# Sequence changes in a helical minibinder against an ArsR-family regulator

A proline, set where a loop gives way to a helix, is the most distinctive feature of the site studied here. It belongs to a transcriptional regulator of the ArsR family from Rhodobacter sp. SW2; proteins of this family typically bind DNA and repress genes. The binder is an 85-residue helical minibinder. Labels of tighter or weaker binding rest on interface scores calculated from predicted structures, and nothing was measured.

Target sequence: MLEQAEVTTAFLRAISHPARLVILCRLAEGPANVGDLEAFTGLPQAEVSKHLARLRADGLVAAERLGRARTYALTDMRASRIMRTLYCEFCAPESDQLV

Starting design: SSELERYKKEAKKIVKAGDEEAALALIKEMAEDKAFKESHKKLFSKMSEKQLRAVLSIVFLAAMALMAAGGEEDEDEFFDEVFNN

Here is the predicted structure of the unmutated complex.
């Protein structure tokens, strides 16, 4: 109970920021580089990079080098499950044309 | 704009008081305000009204929960991101 509350607090801190919430939502779909996250969020590269550094320091995101680019992915399975639950609300494009 | 300043002041009071009903009412008003959505940073302008309401609801409720738990002093910066970016 208390140990889960500590993990929840770190995750809760992350999602209390709109930009970080949206970034986590996108990463729940799969790995992404900074450019992908710029396009998804509409935020400048420097701002996206700052949020990713914060998420990485909190242990929620990991970075891997793939050639010249860094690819970011969620490291926490609980965060991944929570963000997948939220996916239909934020990450999936709203499309009335699917029907 | 003067609407943005009003929202910011109300939001800070609501979060500090932990007034969930007032928070949800303000969030609904902000999400329905096209000028707020369109003129306030690229993040919100790409969202539907429904998506913006959901994002703001999660952000506000998370901030209130952190305040109730003796949250970080610097976490008040997320209001600056919502209102001053």
């Amino acid at each position: 109970m208390l140990e889960q509350a500590e993990v929840t607090t770190a995750f809760l801190r992350a999602i209390s920021h709109p930009a970080r919430l949206v970034i986590l939502c996108r990463l729940a779909e799969g790995p992404a580089n900074v450019g992908d996250l710029e396009a998804f969020t509409g935020l400048p590269q420097a701002e996206v990079s700052k949020h990713l550094a914060r998420l990485r320091a909190d242990g929620l995101v990991a970075a891997e080098r793939l050639g010249r680019a860094r690819t970011y992915a969620l490291t926490d399975m609980r965060a991944s499950r929570i963000m997948r639950t939220l996916y239909c609300e934020f990450c999936a494009p709203e499309s009335d044309q699917l029907v | 704009s003067s609407e943005l300043e009003r929202y910011k002041k109300e939001a800070k009071k609501i979060v500090k008081a932990g007034d969930e009903e007032a928070a949800l009412a303000l969030i609904k008003e902000m999400a329905e305000d096209k000028a707020f959505k369109e003129s306030h940073k690229k993040l919100f302008s790409k969202m539907s009204e429904k998506q913006l309401r959901a994002v703001l609801s999660i952000v506000f409720l998370a901030a209130m929960a952190l305040m109730a738990a003796g949250g970080e002093e610097d976490e008040d910066e997320f209001f600056d991101e919502v209102f001053n970016n």

The proline is the target's Pro18. Beside it lie His17 and a greasy patch that includes Leu12, Ile15, Leu21, Leu86 and Phe90. Basic residues (Arg13, Arg20, Lys50 and Arg54) surround this patch, with the acidic Glu47 and Glu94 also nearby. The starting binder covers the site with three helices: helix 4 near Pro18 and Gly42, helix 5 across the greasy patch, and helix 6 along His17 and Pro18. Each design below was compared with the baseline, the best design up to that point.

## 1. V82T

This change, on binder helix 6, was predicted to bind better than the starting design and became the baseline. Val82 had rested against the target's Pro18, and Thr82 still did. The binder's Glu81 no longer sat close to the target's Glu47, so relief of repulsion between two negative charges may have contributed.

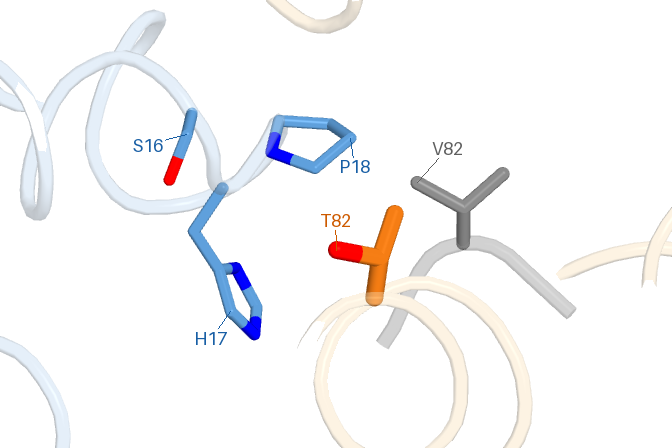
V82T with the target's Ser16, His17 and Pro18; the old side chain is gray, the new one orange and the target's residues blue. Here and below, any dashes link polar atoms that lie close in one sampled model; the text goes by what most predictions agree on, which may be fewer bonds.

## 2. V59P and F78A

Together, these changes were predicted to bind far more weakly, and the baseline stayed. Val59, in helix 5, had touched the target's Ser16 and Pro18, while Phe78, in helix 6, had lain against Ser16. The model could not place the double variant with confidence. Proline disrupts helices, which may explain much of the loss, but this pair alone cannot separate the two effects.

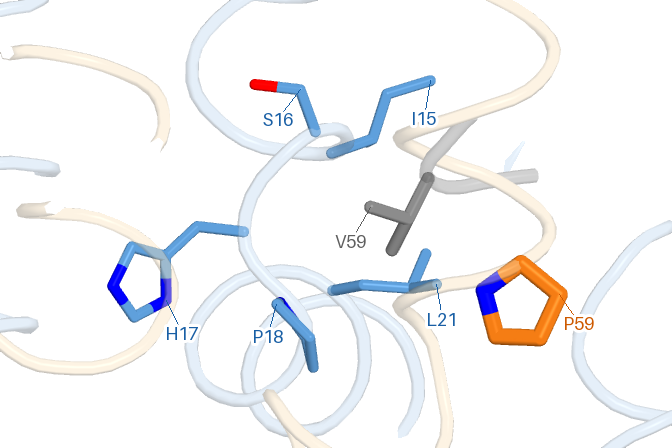
V59P beside the target's Ile15, Ser16, His17, Pro18 and Leu21.

## 3. V55A

Shortening this helix 5 side chain gave a design predicted to bind more weakly, so it was not carried forward. Val55 had packed against the target's Pro18, Leu21 and Phe90. Ala55 kept only marginal contact with Leu21 and Phe90, and the likely cause is the lost nonpolar surface.

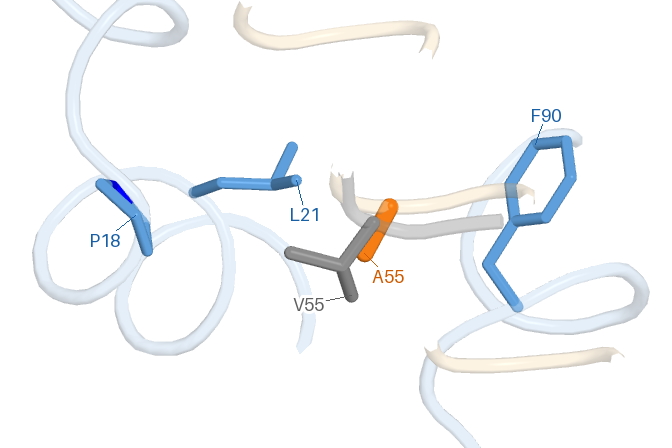
V55A facing the target's Pro18, Leu21 and Phe90.

## 4. Q51I

The change, near the start of helix 5, was predicted to bind far worse, leaving the baseline as it was. The side chain of Gln51 had hydrogen-bonded to the backbone of the target's Phe90. Isoleucine's side chain cannot form such a bond, a plausible reason why the predicted complex lost its well-defined arrangement.

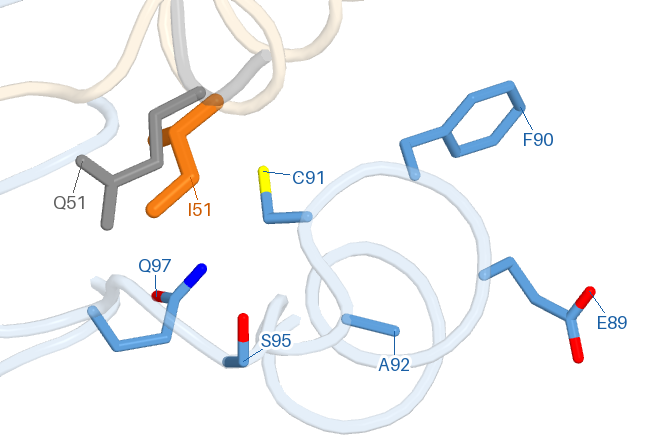
Q51I near the target's Glu89, Phe90, Cys91, Ala92, Ser95 and Gln97.

## 5. F78E and E81K

With both helix 6 changes in place, the design was predicted to bind far more weakly; the baseline was kept. Phe78 had packed on the target's Ser16, and Glu81 on His17. No reliable pose emerged for the variant. One change replaced an aromatic ring with a charge, and the other put a positive charge on a surface already rich in basic residues. Either could have hurt, and the pair does not show which did.

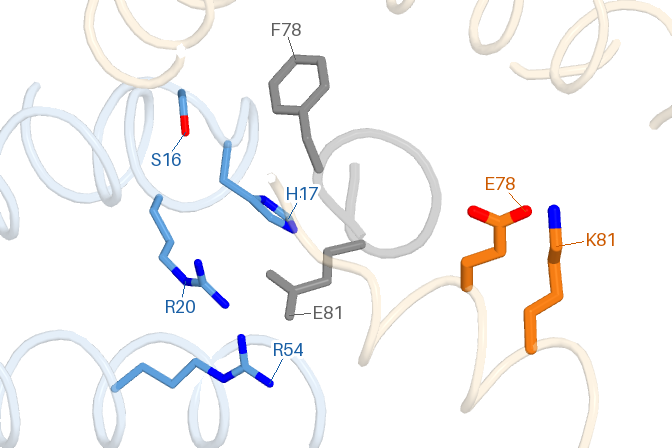
F78E and E81K with the target's Ser16, His17, Arg20 and Arg54.

## 6. A54R and A62Y

These two enlargements on helix 5 were predicted, in combination, to bind far worse, and neither was retained. Ala54 had sat against the target's Phe90, and Ala62 against Leu12, Ile15 and Ser16. The variant's placement was too uncertain to read new contacts from. Large side chains probably did not fit where alanines had lain close to the target, though the blame cannot be divided.

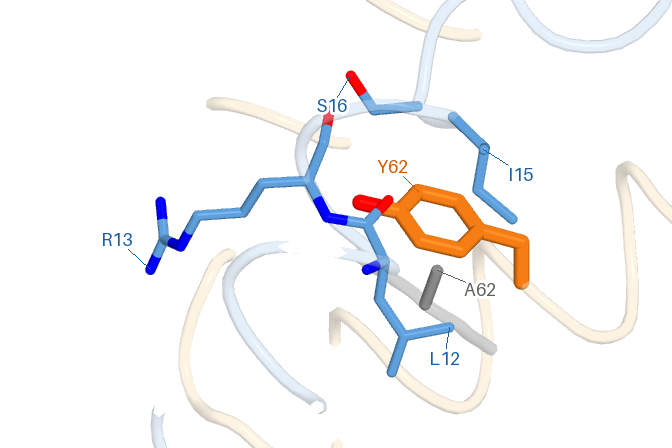
A62Y beside the target's Leu12, Arg13, Ile15 and Ser16.

## 7. Q51V and I58F

This helix 5 pair was predicted to bind far more weakly than the baseline, which therefore stood. Gln51 had again offered its side-chain hydrogen bond to the backbone of Phe90 on the target, and Ile58 had filled a pocket lined by Ile15, Leu21, Leu86 and Phe90. The model gave no trustworthy pose. Valine, like the isoleucine of design 4, cannot replace glutamine's hydrogen bond, so that loss may be enough; the effect of I58F remains unresolved.

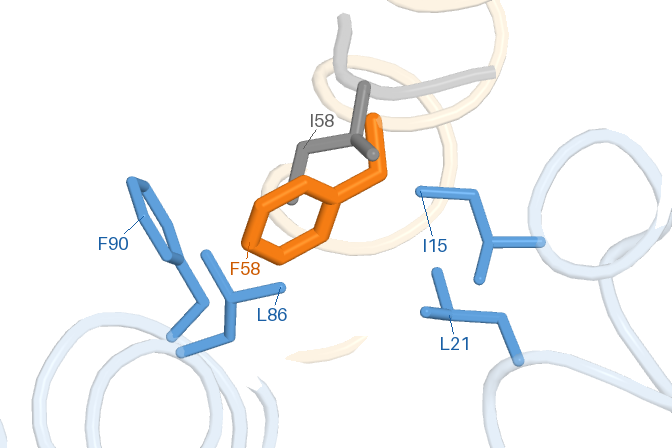
I58F among the target's Ile15, Leu21, Leu86 and Phe90.

## 8. A63L and G71E

Combined, the changes were predicted to bind more tightly, and the design became the new baseline. On helix 5, Ala63 had made only slight contact with the target's Ser16, whereas Leu63 packed on it firmly. Gly71, in the loop before helix 6, had made no lasting contact; Glu71 touched Thr9 and formed a salt bridge with Arg13. The added nonpolar surface and the opposite charge are both reasonable explanations, but the credit is shared.

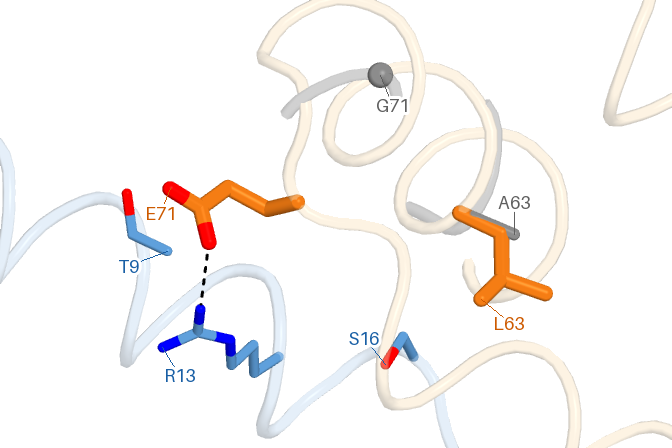
A63L and G71E with the target's Thr9, Arg13 and Ser16.

## 9. E71I and E81D

This pair, too, was predicted to bind better, and it was carried forward. Ile71 kept the contact with the target's Thr9 but gave up the salt bridge with Arg13. Asp81 retained Glu81's hydrogen bond to His17 while losing its salt bridge with Lys50 and its proximity to the like-charged Glu47. Less repulsion from Glu47 may have helped, although two salt bridges disappeared and the contacts do not settle the balance.

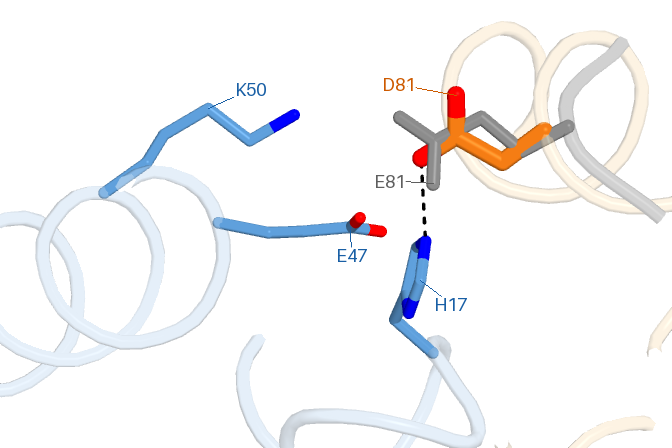
E81D near the target's His17, Glu47 and Lys50.

## 10. M67H

A single change late in helix 5, this one was predicted to bind more tightly and became the baseline. Neither Met67 nor His67 made any lasting contact with the target. The only recorded difference was elsewhere, where the binder's Ala65 lost its contact with Leu12. The contacts therefore offer no explanation for the gain.

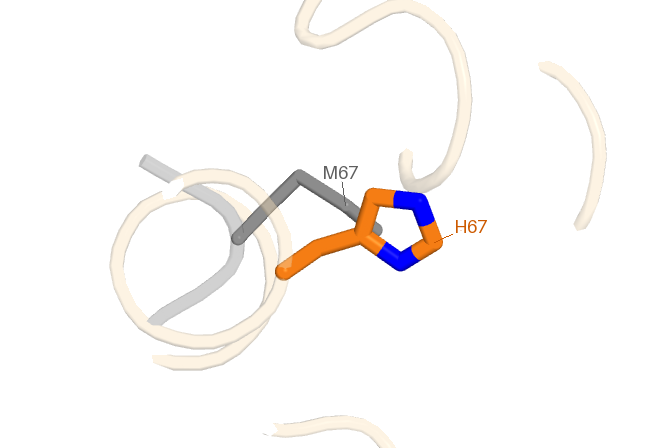
M67H, at a position with no target residue close enough to be drawn.

## 11. K42E and I71E

Joined in one design, these changes were predicted to bind worse, and the baseline remained. Lys42, on helix 4, had packed on the target's Gly42; Glu42 only grazed Thr41 and Gly42. In the loop, Ile71 had lain against Arg13, while Glu71 shifted to Thr9. Weaker packing at both positions may have contributed, with the shares unknown.

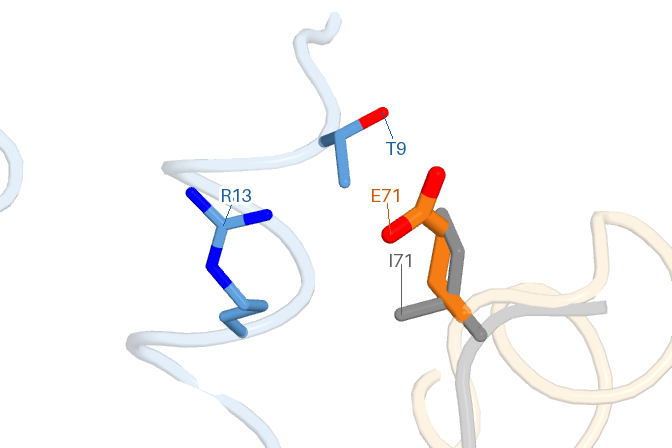
I71E with the target's Thr9 and Arg13.

## 12. E77A

Removing this helix 6 acid was predicted to weaken binding by a large margin, so the baseline did not move. Glu77 had packed on the target's His17 and formed salt bridges with Arg20 and Arg54. Ala77 barely reached His17, and the binder's Asp74 also lost its salt bridges with Arg13 and Arg54. The loss of negative charge facing several arginines is the likely reason.

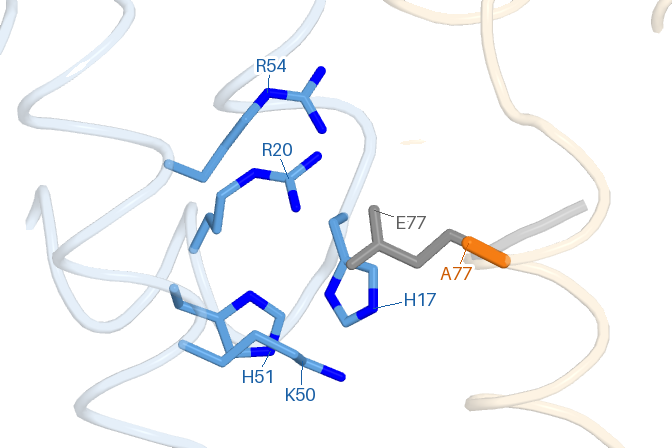
E77A facing the target's His17, Arg20, Lys50, His51 and Arg54.

## 13. T82L

Leucine at this helix 6 position was predicted to bind far worse, and threonine was kept. Thr82 had no lasting contact in the current baseline, whereas Leu82 packed on the target's Pro18. The added contact thus does not explain the result. Together with design 1, it suggests that a small polar residue suits this position better than a greasy one.

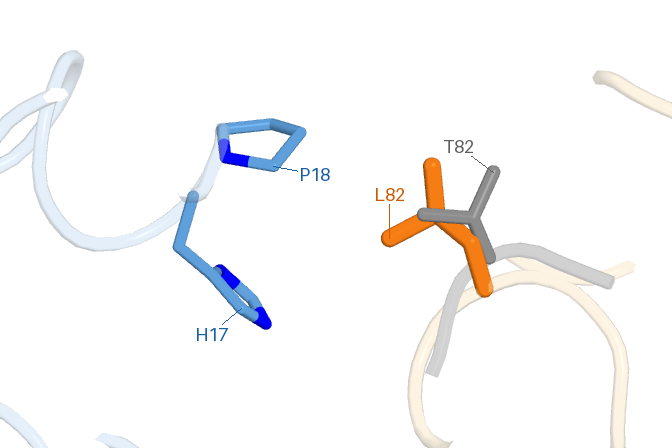
T82L beside the target's His17 and Pro18.

## 14. I71E

Tested alone, this loop change was predicted to bind more weakly and was not adopted. Ile71 had packed on the target's Arg13, while Glu71 touched Thr9 without forming a salt bridge to Arg13. Around Phe90, the binder's Gln51 and Val55 gained contacts and Ala54 lost one. Nonpolar contact with Arg13 may be worth more here than the acid's charge. The result also shows that I71E could have accounted for some of the loss in design 11.

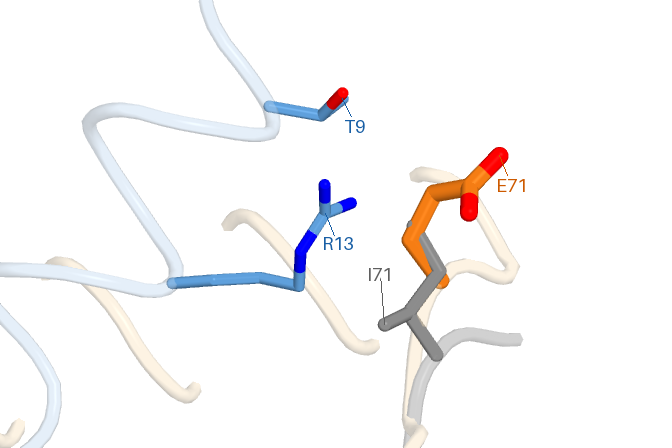
I71E, shown as a single change, with the target's Thr9 and Arg13.

## 15. E75V

This helix 6 change was predicted to bind worse, and the baseline was retained. Neither Glu75 nor Val75 made a lasting contact with the target. Elsewhere, the binder's Gln51 and Val55 gained packing on Phe90, while Val59 lost its contact with His17. These mixed shifts do not clearly explain the drop.

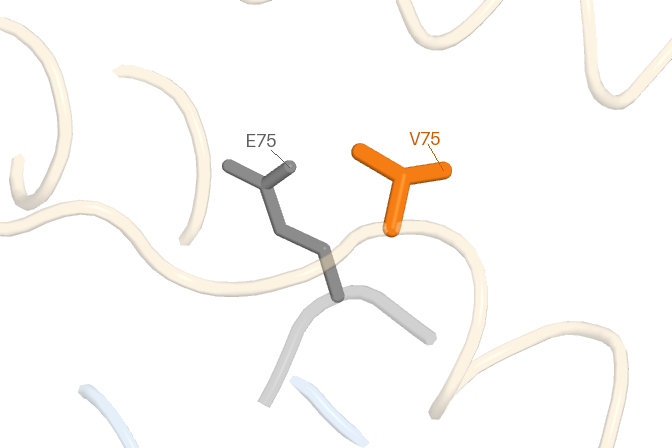
E75V, with no target residue close enough to be drawn.

## 16. K46G and I71E

The two changes together were predicted to bind more weakly, leaving the baseline unchanged. Lys46, on helix 4, had packed on the target's Thr41 and Gly42; Gly46, lacking a side chain, made no steady contact. Glu71 did form a salt bridge with Arg13 this time, but the binder's Asp74 lost its own. Since I71E was already unfavorable alone, the cost of K46G cannot be isolated.

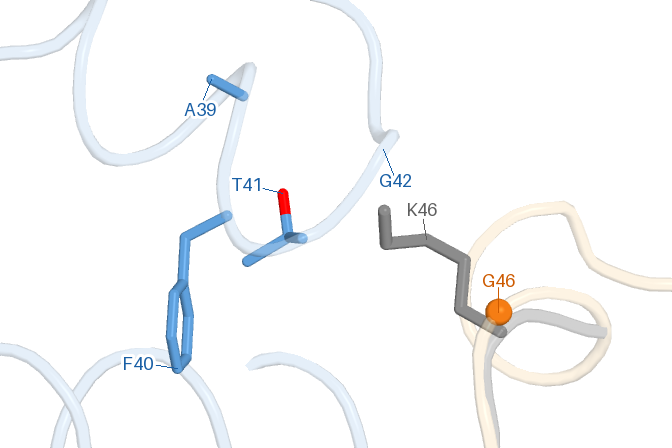
K46G near the target's Ala39, Phe40, Thr41 and Gly42.

## 17. F78A

On its own, this helix 6 change was predicted to bind worse, and phenylalanine stayed. Phe78 had packed on the target's Pro18, whereas Ala78 touched His17 instead. The binder's Asp81 also exchanged its hydrogen bond to His17 for one to the backbone of Ala19. Loss of the large aromatic surface is the probable cause. The drop was smaller than in design 2, which fits V59P having done much of the damage there, although the baselines differed.

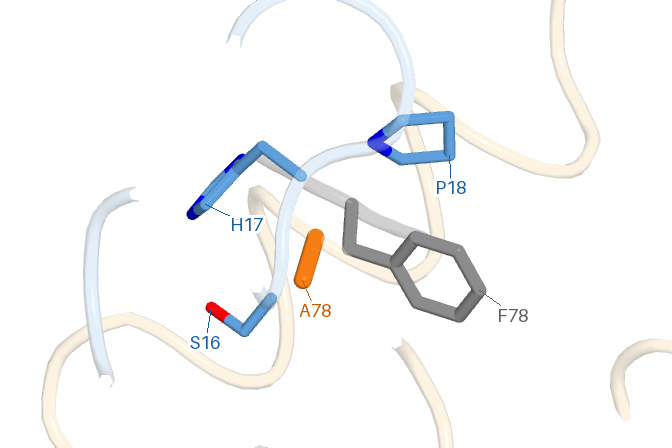
F78A with the target's Ser16, His17 and Pro18.

## The best design

The best design was the baseline set by M67H. It carries A63L, M67H, G71I, E81D and V82T relative to the start, and was predicted to bind far more tightly than the starting design.

Final design: SSELERYKKEAKKIVKAGDEEAALALIKEMAEDKAFKESHKKLFSKMSEKQLRAVLSIVFLALMALHAAGIEEDEDEFFDDTFNN

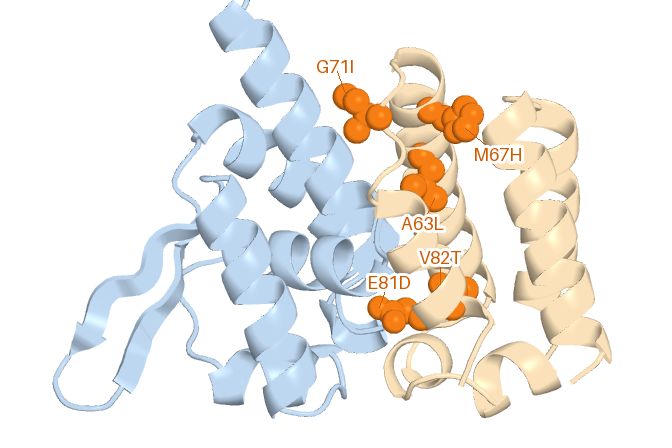
The whole final complex, with the target pale blue, the binder pale orange and the side chains that differ from the start shown as orange spheres.

## What this target wants from a binder

The predictions favor a helix that lays modest nonpolar side chains over the target's greasy patch. Val55 was better than alanine there, and Ile58 and Val59 also pack in the final model, though their replacements were tested only in pairs. Ala54 and Ala62 sit close to the target, and enlarging both at once was strongly disfavored. Gln51 should keep a side chain able to hydrogen-bond to the backbone of Phe90: isoleucine failed alone, and valine failed in a pair.

Along helix 6, the predictions favor acids facing the target's basic residues. Glu77 had the clearest support, opposite Arg20 and Arg54. Asp81 looks suitable near His17 and Lys50, but its benefit was never isolated. Phe78 should stay aromatic to cover Pro18, and position 82 favored threonine over both valine and leucine.

Charge matching was not a universal rule. At position 71, isoleucine was favored over glutamate, even with Arg13 nearby. Leu63 is promising but was tested only alongside another change, and Lys42 and Lys46 are best kept, with the same reservation. The effects at positions 67 and 75 warn that contacts alone do not account for every prediction.